The nanobody in this study covers a mixed surface on Vsr, a bacterial DNA mismatch repair protein. Strands supply aromatic and charged side chains, helices add both polar and nonpolar ones, and loops complete the site. Every statement about binding here derives from computed structures, and no structure or outcome has been measured.

Target sequence: MSRQNSRDTAPEVAVRRLLYATGLRYRVNVPVPGMPRRTIDIVFPKAKIAVFLDGCFWHGCPEHATQPKANAEWWRAKLDKNIARDQETTEHLREAGWMVLRYWEHEVPAAVAEDVRSTILRQRSGK

Starting nanobody: QVQLVESGGGLVQPGRSLRLSCAASGYTDNSNSMAWYRQAPGKQRELVASILPVGSTKYADSVKGRFTISRDNGKNTVYLQMNSLKPEDTAVYYCNVAPLSYWGQGTQVTVSS

Co-folded model of the target and the binder:
């Protein structure tokens, strides 16, 4: 069960390494403006781009999340609460003018990094 | 409020084609992945295809070479072109904004002689 180690995961570090290699500057594990108990995995402050890497077990991945049979109602409620929080955080940031990029951690890090990089470059070109 | 509406399902003969559409409203940018899932009666929902915001795609093995996912960023719409349909493709097809849990109502695809 991920508690204190839900950040700096191996997939997250892999994506950050690839982004760093491109010369992009970013911050990590930044509190959400207006929701200080919630954090953004990777932030490009000047561009106002927030990036989240969502773990399959706790964020409702349809491909990998398997609900334990024991205490099924409790696990369903816990999963629903996490999903609602993810939706709320995303809507909050977008209303505040941020671009929010969210990816499953099971995605290939190189594909994620290239998608983030392309998004930043398009924004810099005024697109 | 985010809403996803699927359309384009129907009854078709094996070997024919269908094109599904998923229109998003209340969703102001194309910065999330979009996906198609399907669920046959009595079975678990399974991934059919997904597309990242910049266009990278992924397909279930059972549909590779037959189905194509695409998106129109200007219309907030994702498509699934389904060619060479088989009876095994019979299912309700759902559109999804990944990794967020926004789902459409589903559209029925039935492939039968």
């Amino acid at each position: 069960m991920s508690r204190q180690n839900s950040r700096d995961t191996a997939p997250e570090v892999a994506v950050r390494r690839l982004l760093y290699a491109t010369g992009l500057r970013y911050r990590v594990n930044v509190p959400v403006p207006g929701m200080p108990r919630r954090t953004i995995d990777i932030v490009f402050p000047k561009a106002k781009i927030a990036v989240f890497l969502d773990g399959c077990f706790w964020h409702g991945c349809p491909e990998h999340a398997t609900q334990p049979k024991a205490n099924a109602e409790w696990w369903r409620a816990k999963l629903d609460k996490n999903i609602a929080r993810d939706q709320e955080t995303t809507e909050h940031l977008r209303e505040a003018g941020w671009m929010v990029l969210r990816y499953w951690e099971h995605e290939v890090p190189a594909a994620v990094a290239e998608d983030v990089r392309s998004t930043i470059l398009r924004q810099r070109s005024g697109k | 409020q985010v809403q996803l509406v699927e359309s384009g399902g129907g009854l078709v003969q094996p070997g024919r084609s269908l094109r599904l559409s998923c229109a998003a409203s209340g969703y102001t940018d194309n910065s999330n992945s979009m996906a198609w899932y399907r669920q046959a009666p009595g079975k678990q929902r399974e991934l059919v295809a997904s597309i990242l915001p910049v266009g990278s795609t992924k397909y279930a093995d059972s549909v590779k070479g037959r189905f194509t996912i695409s998106r129109d960023n200007g219309k907030n719409t994702v498509y699934l072109q389904m060619n060479s349909l088989k009876p095994e493709d019979t299912a309700v097809y759902y559109c999804n904004v990944a990794p967020l849990s926004y789902w459409g109502q589903g559209t029925q695809v039935t492939v039968s002689s």

Residues are numbered sequentially along each chain, without an antibody numbering scheme. Substitutions are always in the binder. Each mutant is built on, and compared with, the best design so far, called the reference.

## Mutant 1: K58N and S101L

Combining K58N in CDR2 with S101L in CDR3 is inferior by the score. In the reference, K58 forms a salt bridge with target E63, and S101 rests against target I83. Asparagine lacks the charge for that bridge, and leucine adds bulk. The mutant has no reliable pose, so neither effect can be singled out.

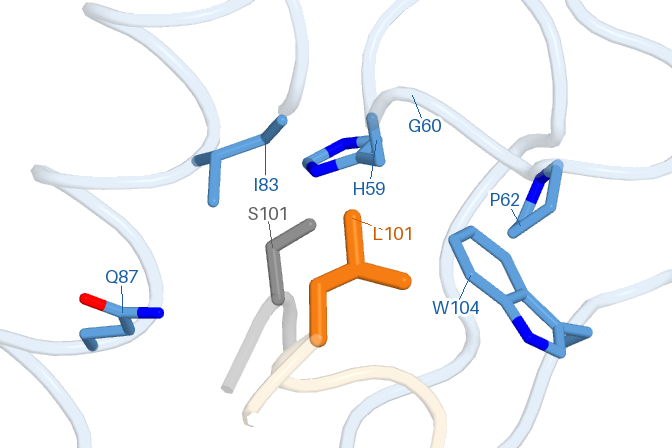
S101L near target P62, I83 and Q87, with the old side chain gray, the new one orange and target residues blue. In every panel, a dashed line is a polar contact in that particular model; the text counts only contacts that most of the models share.

## Mutant 2: Y27F, L52T and L100S

Together, Y27F, L52T and L100S are predicted to be severely damaging. Originally, Y27 in CDR1 lies against target R94, L52 in CDR2 against target Y103 and A111, and L100 in CDR3 against target D86, Q87, T90 and R102. The placement becomes uncertain, perhaps because two leucines give way to small polar residues that bury less surface.

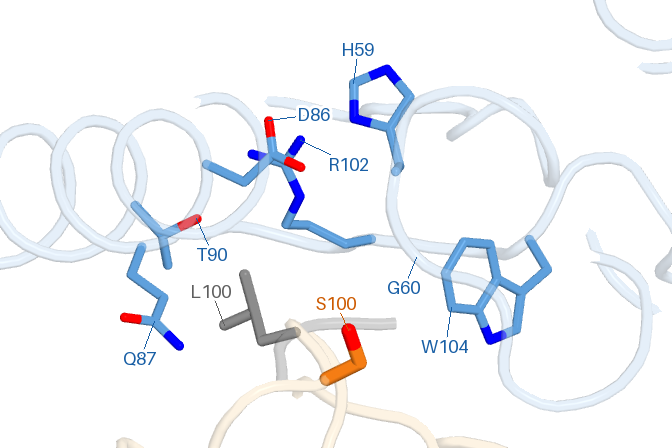
L100S laid onto the earlier pose, near target D86, Q87, T90 and R102.

## Mutant 3: L100G

On its own, L100G is inferior by the score. Glycine has no side chain to lay against target D86, Q87, T90 and R102, and no dependable pose emerges. This patch probably needs filling: although polar, its residues have carbon segments that a leucine can cover.

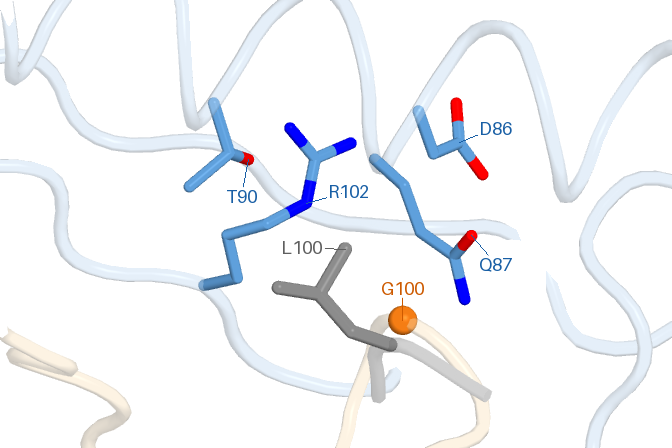
L100G beside target D86, Q87, T90 and R102.

## Mutant 4: D29Q and P99D

The pair D29Q and P99D scores as far inferior. D29 in CDR1 forms a salt bridge with target R94, while P99 in CDR3 nestles against target D54, R102, Y103 and W104. The mutant cannot be placed with confidence. Glutamine removes a charge, and the new aspartate might repel target D54, but their effects are not separated.

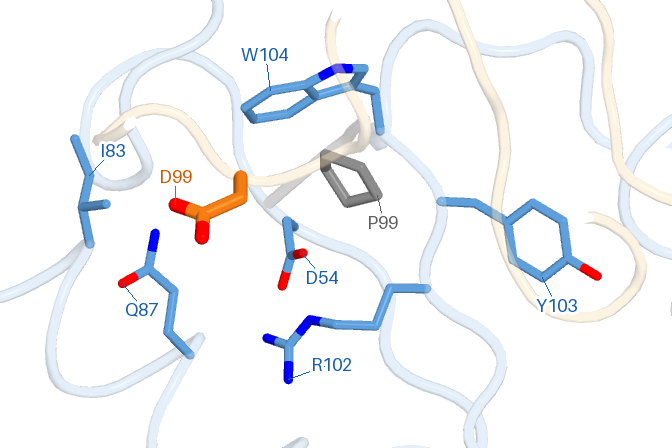
P99D laid onto the earlier pose, near target D54, R102, Y103 and W104.

## Mutant 5: A98Y

A98Y in CDR3 is predicted to be highly damaging. The alanine only grazes target R102 and W104, and tyrosine leaves the pose unresolved. Sparse contact need not mean spare room: a rigid ring may crowd the interface or distort the loop.

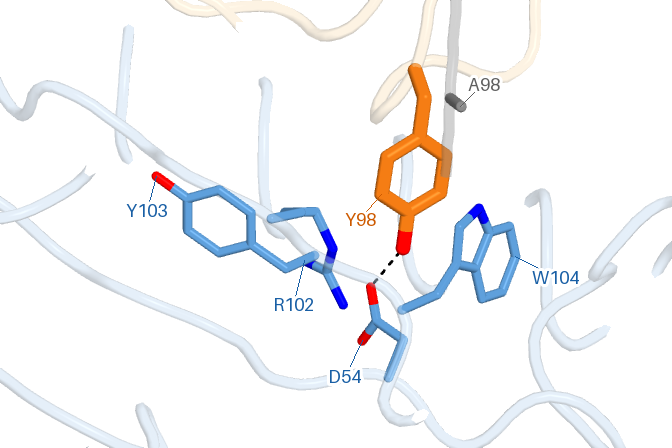
A98Y near target D54, R102, Y103 and W104.

## Mutant 6: L52I, P99I and S101T

With L52I, P99I and S101T, the design is far inferior by the score. The original residues meet target Y103 and A111, the patch around target W104, and target I83, respectively. No trustworthy pose remains. All three replacements branch at the beta carbon, which may put bulk too near the backbone.

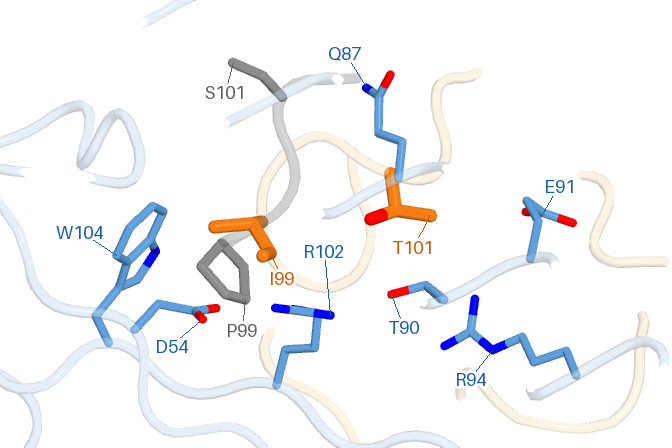
P99I and S101T near target D54, Q87, R102 and W104.

## Mutant 7: N32M, P99Y and L100I

The combination of N32M, P99Y and L100I is predicted to be damaging. The binder shifts, and position 32 in CDR1 trades a hydrogen bond with target R94 for packing against target R102. Y99 keeps target W104 but otherwise moves to H59, I83 and Q87. I100 leaves the leucine's helical patch for target P62 and a backbone hydrogen bond with target G60.

Binder S31 swaps its hydrogen bond from the backbone of target V100 to that of R102, while binder P53 and S101 lose their hold on target D115 and I83. The new contacts apparently fail to repay the old.

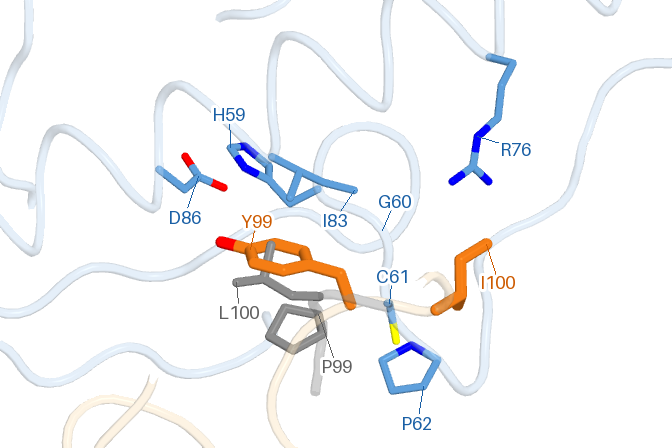
P99Y and L100I near target H59, G60, P62 and I83, with the old binder laid onto the new pose.

## Mutant 8: V54Y and K58Y

Introducing V54Y and K58Y into CDR2 gives an inferior score. V54 sits against target D115 and S118, with a backbone hydrogen bond to D115, and K58 pairs with target E63. The mutant's pose is uncertain, and either added bulk or lost charge could be responsible.

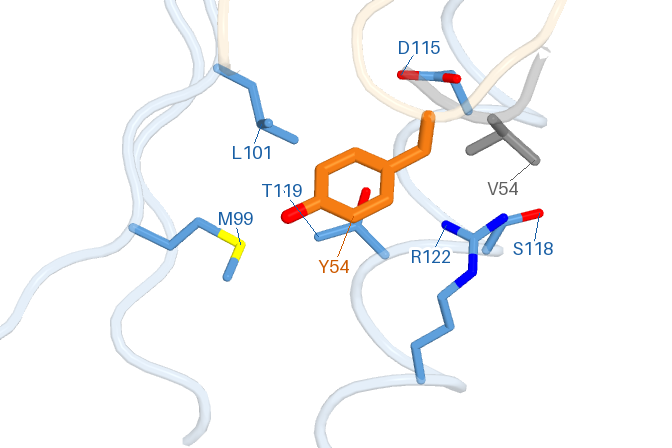
V54Y near target D115, S118, T119 and R122.

## Mutant 9: L52V

L52V alone is predicted to be damaging. Leucine spans target Y103 and A111, whereas valine yields no settled pose. Since the isoleucine and threonine mutants also fared poorly, albeit with other changes, leucine's shape may matter as much as its hydrophobicity.

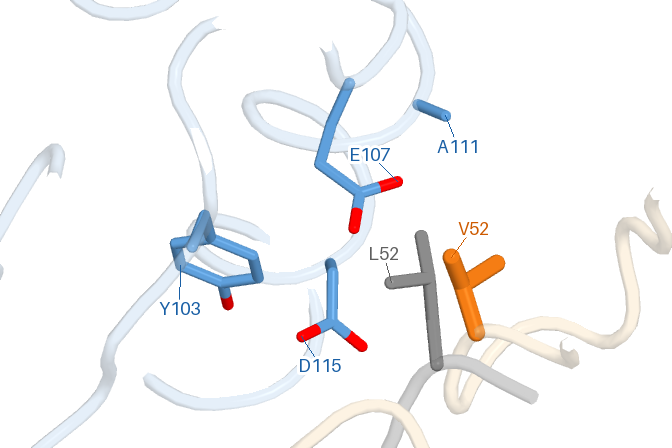
L52V near target Y103, E107, A111 and D115.

## Mutant 10: N32A and P53L

Pairing N32A with P53L is superior by the score, and this mutant becomes the reference. Position 32 gives up its hydrogen bond to target R94 and settles against target L101 and Y103, a nonpolar setting suited to alanine. In CDR2, P53 only leaned on target D115, whereas L53 makes a backbone hydrogen bond to it, plausibly through the amide hydrogen that proline lacks. The gain belongs to the pair, and comes even though binder D29 loses its salt bridge with target R94.

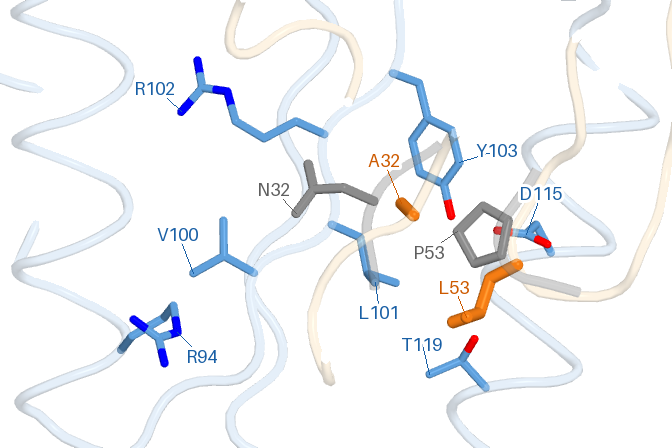
P53L and N32A near target R94, L101, Y103 and D115.

## Mutant 11: D29F

D29F is predicted to be advantageous and is carried forward. The aspartate now only brushes target R94, and phenylalanine makes no consistent contact at all. Binder L53 gains packing against target T119, but the local contacts do not explain the improvement. An effect on CDR1 shape is possible.

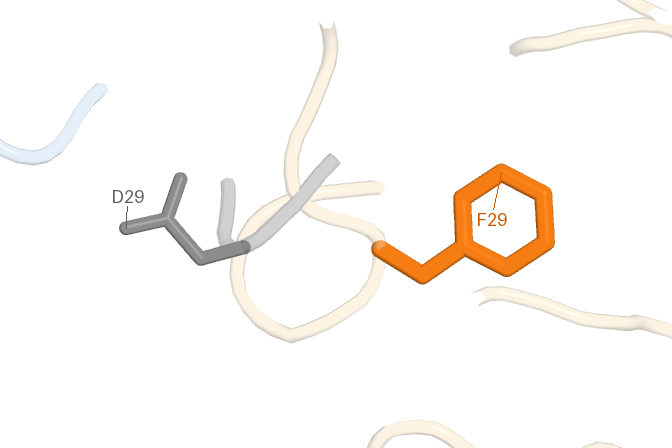
D29F with the old binder laid onto the new pose and no target residue close enough to draw.

## Mutant 12: S33L and V54T

S33L together with V54T is inferior by the score. S33 in CDR1 skims target R102 and Y103, while leucine reaches target E107, an acidic partner for a nonpolar side chain. T54 keeps the backbone bond to target D115 and adds another hydrogen bond, but loses target S118. Binder K58 gains a salt bridge with target E107, and L53 leaves target T119. Extra polar bonds do not guarantee a better prediction.

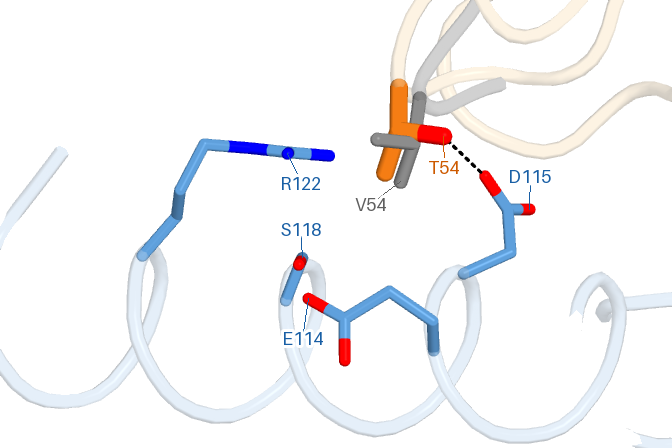
V54T near target E114, D115, S118 and R122.

## Mutant 13: L100G

In the current reference, L100G is predicted to be strongly damaging. Leucine covers target D86, Q87, T90 and R102 and makes a backbone hydrogen bond to Q87. Glycine retains only a glancing contact with target I83, supporting the inference that this patch should not be left empty.

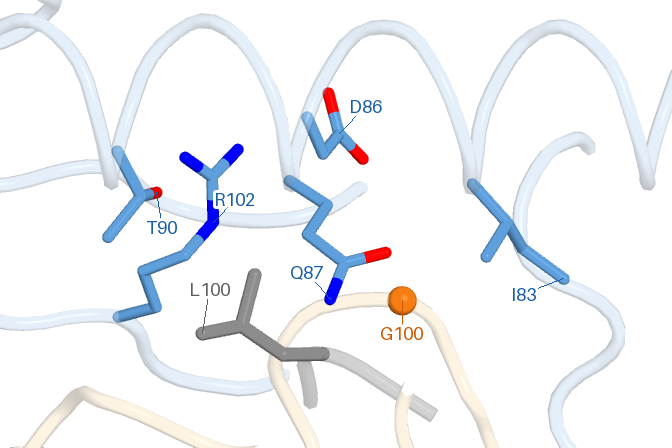
L100G near target I83, D86, Q87, T90 and R102.

## Mutant 14: A98E, L100G and S101L

The set A98E, L100G and S101L is superior by the score and becomes the reference. Where A98 hardly met target R102 and W104, the flexible glutamate forms a salt bridge with target R94. G100 leaves the leucine's patch and lightly touches target H59, I83 and W104. Binder L101 keeps serine's contact with target I83 and takes over D86, Q87 and R102, along with the backbone bond to Q87. Elsewhere, framework R45 gains target P62 and binder L53 loses target T119.

The leucine's role has thus moved one position along CDR3, which probably explains why glycine is now acceptable. S101L appeared in an inferior design in mutant 1, alongside K58N and with L100 retained, so context seems to matter.

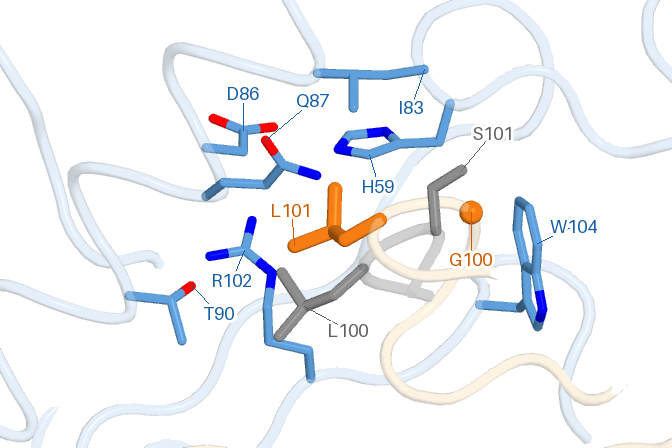
S101L and L100G near target I83, D86, Q87 and R102.

## Mutant 15: P99T

P99T is predicted to be tolerated, with essentially no change, so the reference keeps proline. Threonine preserves the packing against target D54, R102, Y103 and W104 and adds a hydrogen bond to D54. Its similar size may explain the fit, and the new bond may merely offset lost rigidity.

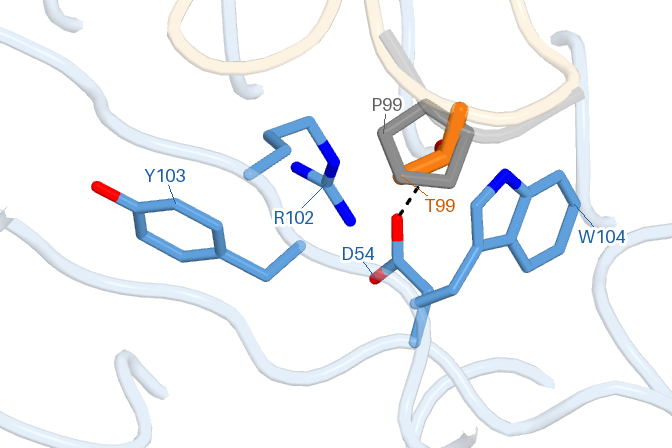
P99T near target D54, R102, Y103 and W104.

## Mutant 16: N30D and V54T

Combining N30D with V54T yields a design inferior by the score. N30 in CDR1 lies at the fringe of target R94 and V100, and aspartate holds no lasting contact. T54 keeps valine's contacts with target D115, adds a hydrogen bond to it and reaches target S118. These contacts do not account for the decline, and V54T is never tested alone.

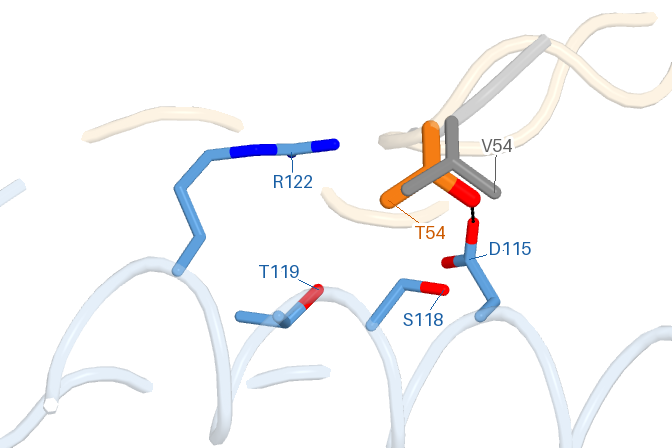
V54T near target D115, S118, T119 and R122.

## Mutant 17: S31I and S33L

S31I with S33L is predicted to be very damaging. These CDR1 serines make only faint contact, S31 with target R94 and S33 with target R102, W104 and E107. The mutant has no credible pose, possibly because bulky nonpolar side chains suit this largely charged surface poorly.

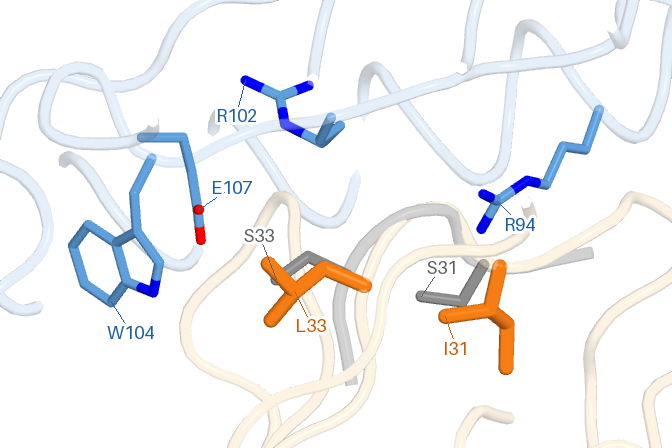
S33L and S31I laid onto the earlier pose, near target R94, R102, W104 and E107.

## What the predictions favor

The best design overall is mutant 14, which carries D29F, N32A, P53L, A98E, L100G and S101L. It is far superior to the start by the score, and its interface is modelled with confidence.

Final nanobody: QVQLVESGGGLVQPGRSLRLSCAASGYTFNSASMAWYRQAPGKQRELVASILLVGSTKYADSVKGRFTISRDNGKNTVYLQMNSLKPEDTAVYYCNVEPGLYWGQGTQVTVSS

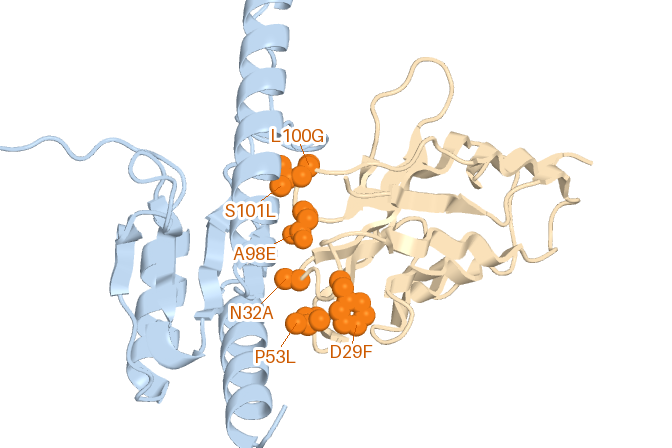
The final complex, with the target pale blue, the binder pale orange and side chains that differ from the start as orange spheres.

In CDR3, the predictions favor a leucine against target D86, Q87 and R102, supplied from position 100 or, in the best combination, from 101 beside a glycine. Position 99 suits a compact proline or threonine against target D54 and W104. Binder E98 provides an acidic partner for target R94, and binder Y102 hydrogen-bonds to target E91.

In CDR2, they favor leucine at 52 against target Y103 and A111, with the backbones of L53 and V54 bonding to target D115. In CDR1, a small A32 fits target L101 and Y103, Y27 covers target R94 and E95, and F29 is preferred to aspartate without a steady contact. Binder framework residues Y37, R45, L47 and W103 line the target loop at P62 and E63.

The predictions argue against leaving the patch at target Q87 empty, shortening L52 or placing tyrosine at 98. Less certainly, because these changes only come in combination, they also discourage enlarging the serines at 31 and 33, replacing V54, and putting aspartate or a bulky residue at 99.